# Substitutions in a minibinder for a SAM-dependent methyltransferase

The target is a SAM-dependent methyltransferase from Gammaproteobacteria.

Target sequence: MVMTAGLKDYSDVHFTDEHVARKVIEHFKPSGRILEPFRGSGIFYNALPKGTKWCEINEGRDFFEFNEKVDWIVSNPPFSNLTDIMRHSFNISENTVYLVPLSKIYSSAPRLRLVRDLAGIKEELNFGPGRDIGFDIGFPFAAIHFKRGYFGPTLKSWDYFDV

Starting minibinder: GEVEVTKSEAIAILDLAISALRNGGLVAVERIERGGKNVVEITIDLPEMFLVLRIETDDPEILSSVKDDMSPEEKIRVLRMLRRLVAS

Predicted structure:
């Protein structure tokens, strides 16, 4: 009987579908000063406008040392340390779009406090189970648009029914 | 990240999943196919990651018990069947 286990921290490295990244960018249309703070293999970065800045710790560019103000952050971030990632994102950017499992936001009181206090959710682009978009996990994923100083209702958009 | 686990390690993860379900935590229990094998996949939602356990089995009672939209109690029943299988 074969039994395996592992810890999964899904990020933009080698498993994000390029099609999904393009759909996110076409939907939210980031413009102006843009940062990809967790570039990885470049799936989001390569789909973003030319001149987009980037961070990648494995190339010596630490997101937490990036302090320039930007108009948009767009990425598939690591889930570890996501609270500090969100706090720093909201400090330096008006708009933050992160592709994440919904539970990493909505089941986390510290992360919900950041949303309540700093940058409300303007829109969710929902993709459904991560397994349907190239993540090896069945939990629902969305590209979530956090907007600094926004405290209005959240628009739910859907792209998991390809009809 | 995926490694083979011992029986005692698998049992510890199954017990963690049961405990999580009893405390209102999020646990997925899914039947999947990997490499032509039937696999039951257990995913525990943790604040910083997911913990995933995969068990290959052809046990027909276990496989038929894994359904869409299971309640926490139904999931616990499946996890207990898996726990007995692993311990045997």

All structures and binding outcomes here are computed predictions, not measurements.

## I13L

What does leucine do in place of isoleucine in the binder's first helix?

Result: Predicted affinity is essentially unchanged. Both side chains only graze target A5, so exchanging these similar hydrophobic residues alters little. The starting design remains the running best.

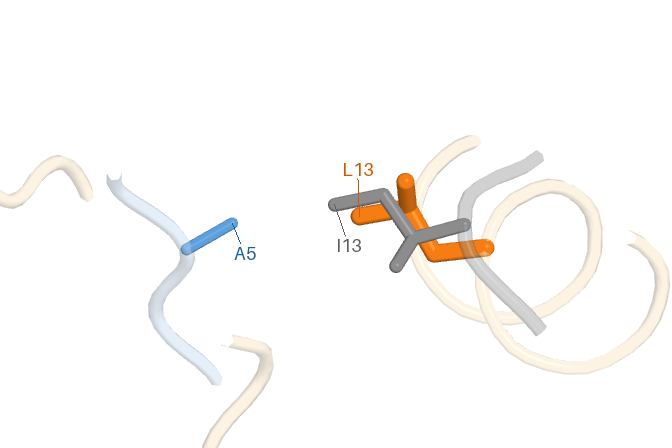
I13L near target A5, with the old side chain gray, the new one orange and target residues blue. In every panel, a dashed line is a polar contact in that particular model; the description keeps to bonds found in a majority of the models.

## E48Y and E56P

What happens when a loop glutamate becomes tyrosine and a third-strand glutamate becomes proline?

Result: Predicted affinity falls. Binder Y48 rests against target F79 and S80 but gives up the glutamate's salt bridge to R111 and hydrogen bonds to the S80 and N81 backbone. Binder P56, lacking an amide hydrogen, loses backbone pairing with target V2. Either loss could contribute.

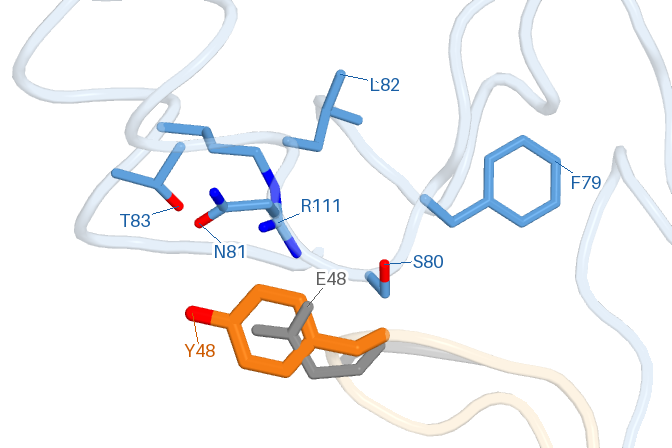
E48Y beside target F79, S80, N81 and R111.

## E30D and L46Y

How does a variant fare with a shorter acid in the first strand and an aromatic ring in the second?

Result: Predicted affinity decreases. Binder E30 forms a salt bridge with target R131, which D30 hardly reaches. Binder Y46 keeps the backbone hydrogen bond to target K104 and adds packing on L7. The lost bridge is a plausible cause, though neither substitution is tested alone.

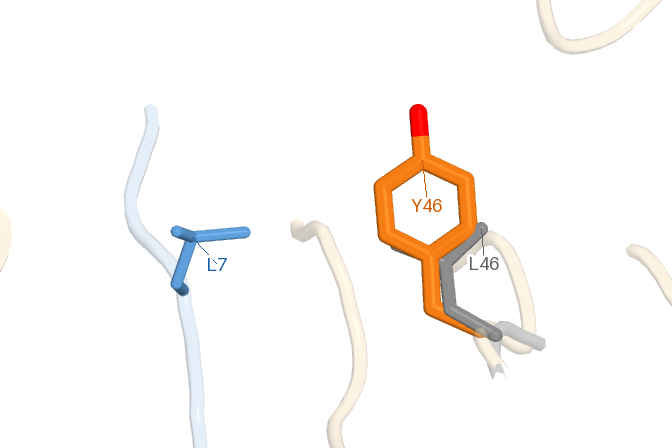
L46Y beside target L7.

## E41Y and F50H

What follows from tyrosine in the second strand and histidine in the third?

Result: Predicted affinity falls sharply, and no reliable pose emerges, leaving the new contacts unknown. In the running best, binder E41 bridges to target R131, while binder F50 nestles among target Y10, F79, P101, K104, I137 and F139. The smaller, more polar histidine probably suits that largely hydrophobic pocket poorly, but removing the acid may also matter.

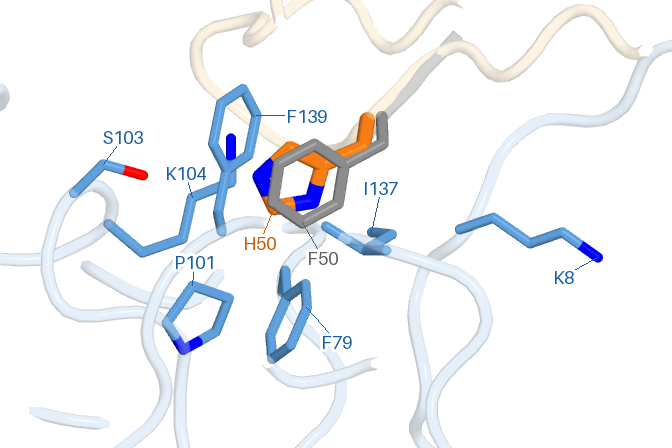
F50H among target F79, P101, K104, I137 and F139.

## A10Q and A28N

What is the effect of replacing alanines in the first helix and first strand with amides?

Result: Predicted affinity rises, and this variant becomes the running best. Binder Q10 contacts target A5 where alanine touched M3, while binder N28 still lies against target F139. The pose shifts, with binder V3 now pairing its backbone with target L7 instead of A5. The target's N-terminal strand may fit better in this register, though neither substitution can be credited separately.

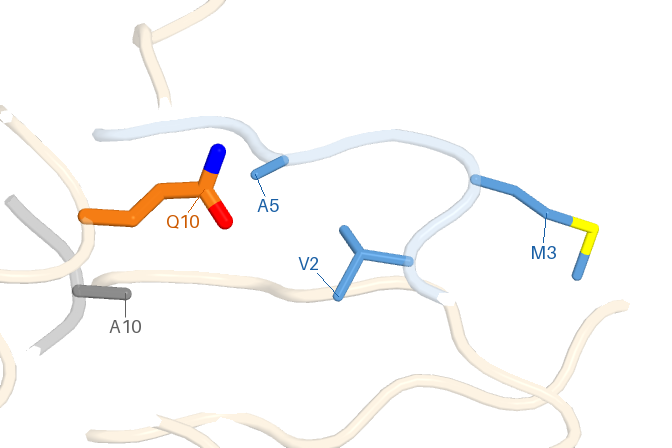
A10Q near target V2, M3 and A5.

## L53F

What does a larger hydrophobic side chain do in the third strand?

Result: Predicted affinity decreases. Binder L53 only brushes target G6 and L7, whereas F53 packs against A5 and L7. However, binder V5 loses contact with target G6, and binder D58 with target M3. The ring may nudge the target's strand out of place.

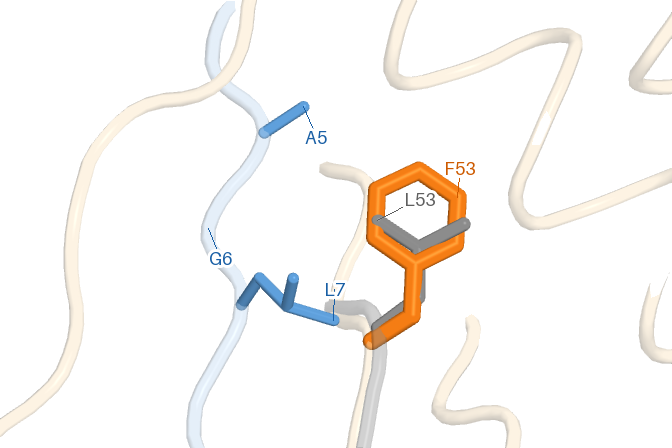
L53F beside target A5, G6 and L7.

## L26F and M49F

How do phenylalanines in the first and third strands affect the design?

Result: There is a large fall in predicted affinity. Binder residue 26 still touches target F139. Binder F49 retains methionine's packing on target D9 and S11 but loses its backbone hydrogen bond to K104. A rigid ring may suit these polar neighbours badly, although the modest contact changes do not fully explain so large a drop.

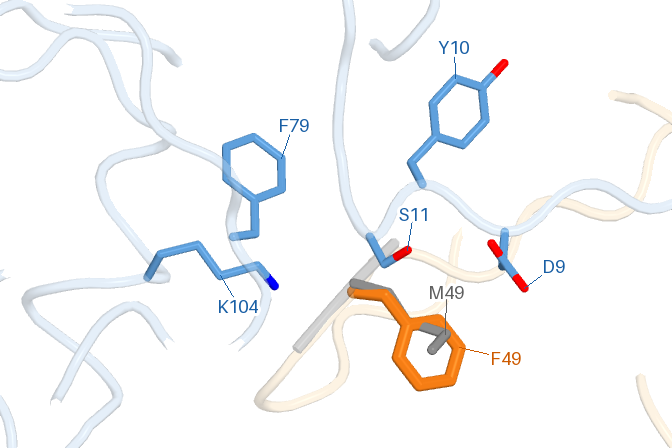
M49F near target D9, S11 and K104.

## V5K and V52L

What happens when a valine in the N-terminal loop becomes lysine and one in the third strand becomes leucine?

Result: Predicted affinity falls. Binder V5 pairs with the backbone of target A5 and packs along A5, G6 and L7, whereas K5 makes no lasting contact. Binder L52 still touches target Y10 but loses backbone pairing with K8, and binder F50 and E56 lose their pairing with target Y10 and M3. Valine's preference for extended strands may help hold this arrangement together.

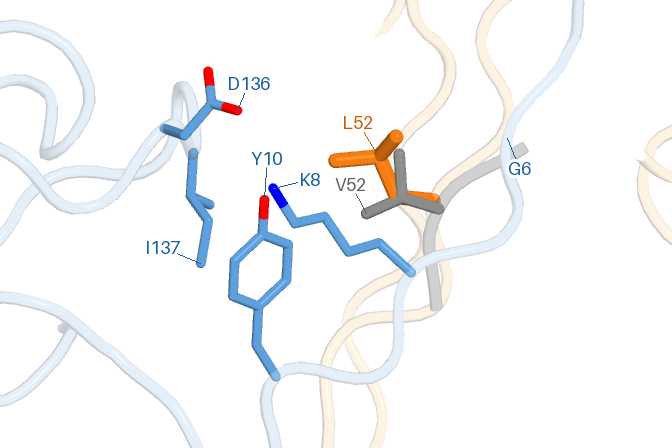
V52L near target K8 and Y10.

## I13G

What comes of removing this first-helix side chain altogether?

Result: The variant's predicted affinity decreases. In the shifted pose, binder I13 packs against target L7, a contact glycine cannot supply. Glycine may also destabilize the helix. Together with the neutral leucine substitution in the earlier pose, this suggests a preference for hydrophobic bulk here.

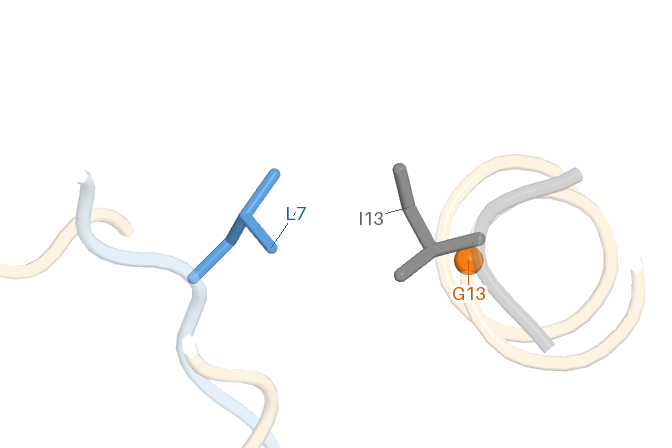
I13G beside target L7.

## V5I and E48D

How do two conservative loop substitutions, one larger and one smaller, fare together?

Result: Predicted affinity falls. Binder I5 keeps backbone pairing with target A5, but its packing narrows to L7. Binder D48 preserves the salt bridge to target R111 yet loses the hydrogen bond to the N81 backbone. Exact size may matter at either position, even with the chemistry conserved.

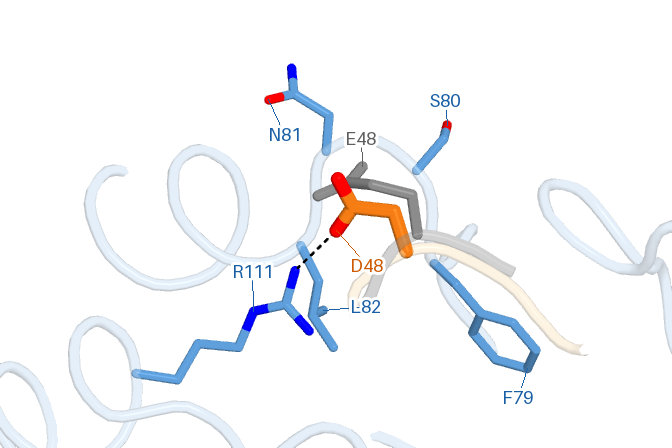
E48D near target S80, N81 and R111.

## V3R and M49K

What do positive charges in the N-terminal loop and third strand do?

Result: Predicted affinity increases, making this the running best. Binder R3 keeps valine's backbone pairing with target L7. Binder K49 preserves methionine's packing on target D9 and S11 and its backbone hydrogen bond to K104, while adding a salt bridge to D9. That charge match is the likeliest explanation, though R3 may contribute.

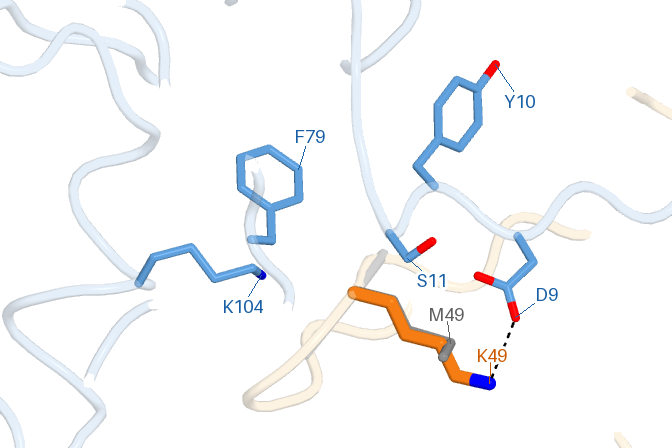
M49K near target D9, S11 and K104.

## R3W and L85F

What is the effect of aromatic rings in the N-terminal loop and third helix?

Result: Predicted affinity falls steeply. Binder W3 keeps the backbone pairing and adds packing on target L7. Binder F85 contacts target M3 in place of M1 and V2, while binder I55 loses target V2 and binder E56 loses M3. The added bulk may displace the target's N-terminus.

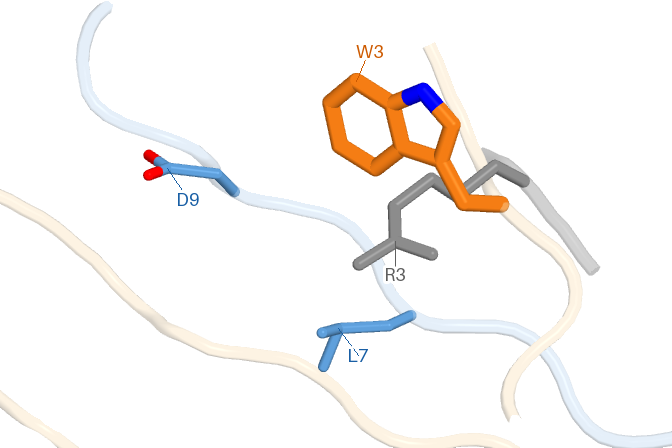
R3W near target L7 and D9.

## E56N and V86F

How does the design respond to asparagine in the third strand and phenylalanine in the third helix?

Result: Predicted affinity decreases. Binder N56 keeps hydrogen bonding to target T4 but loses glutamate's pairing with M3 and packing on both. Binder F86 leans on target M3, whereas valine only grazed V2. Binder I55 and T57 lose hold of target V2 and M1, again suggesting crowding at the N-terminus.

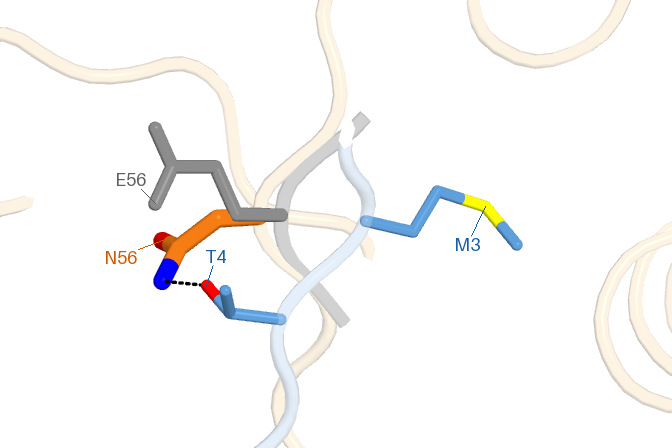
E56N beside target M3 and T4.

## T43A

What happens when a second-strand threonine is trimmed to alanine?

Result: Predicted affinity rises, and the variant becomes the running best. Binder A43 still packs against target F139, though binder L26 no longer does, and binder E41 no longer sits close to the like-charged target D136. A small nonpolar side chain may let the ring settle better while easing nearby repulsion.

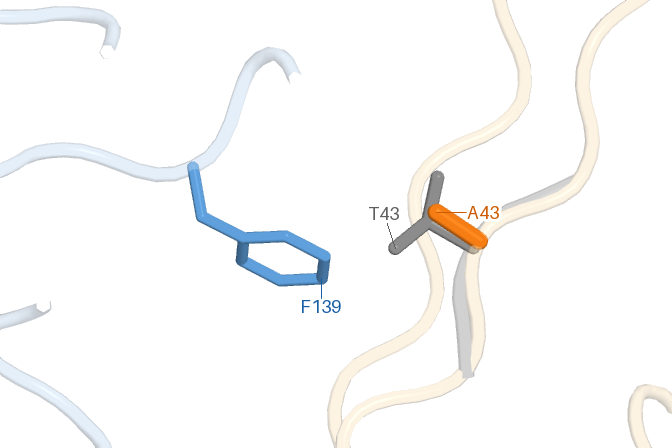
T43A beside target F139.

## E56P and D68R

What do proline in the third strand and a charge reversal in a loop do together?

Result: Predicted affinity stays about level, so the running best stands. Binder P56 loses the hydrogen bonds to target M3 and T4 but packs along M3, T4 and A5. Binder residue 68 has no lasting target contact in either form. New contacts, including binder E4 hydrogen bonding to target T4, may compensate.

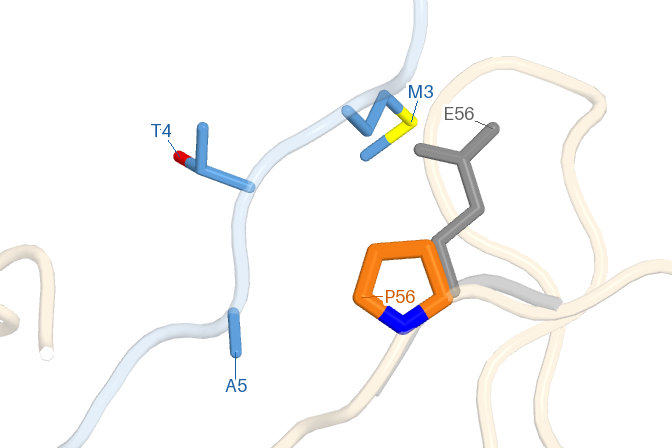
E56P beside target M3, T4 and A5.

## The resulting design

The best design overall carries V3R, A10Q, A28N, T43A and M49K. Its predicted affinity is far higher than the starting design's, and its interface is modelled with confidence.

Final minibinder: GEREVTKSEQIAILDLAISALRNGGLVNVERIERGGKNVVEIAIDLPEKFLVLRIETDDPEILSSVKDDMSPEEKIRVLRMLRRLVAS

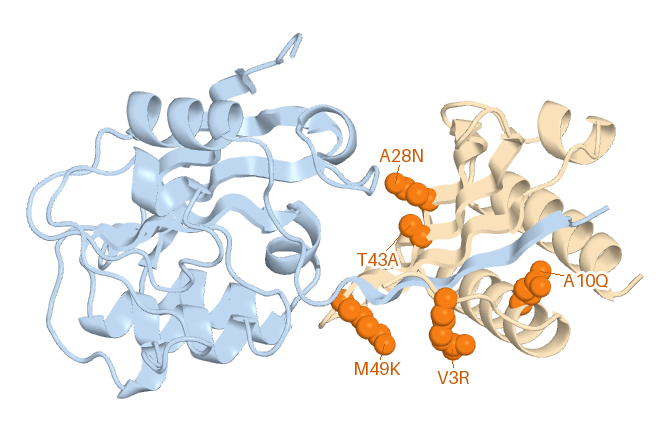
The final complex, with the target pale blue, the binder pale orange and side chains that differ from the start as orange spheres.

## What this target wants from a binder

The predictions favor a binder that holds the target's N-terminal strand through backbone pairing, here from binder R3, V5, F50, V52, R54 and E56. They favor valines at binder positions 5 and 52, hydrophobic bulk at 13 against target L7, and the Q10 and N28 pair that accompanies the shifted register.

On the target's body, the favored designs place binder F50 among target F79, P101, I137 and F139, with a small alanine at binder position 43 against F139. Complementary charges surround this patch: binder E30 and E41 meet target R131, D45 meets K104, E48 meets R111, K49 meets D9, and R54 meets D136. Most of these preferences come from paired substitutions or unchanged contacts, so individual contributions remain uncertain.

The predictions argue against glycine at binder position 13, shortening the glutamates at 30 and 48, and adding aromatic bulk along the target's N-terminal strand, as at binder positions 3, 53, 85 and 86. Extra packing there appears to cost contacts that already hold the strand in place.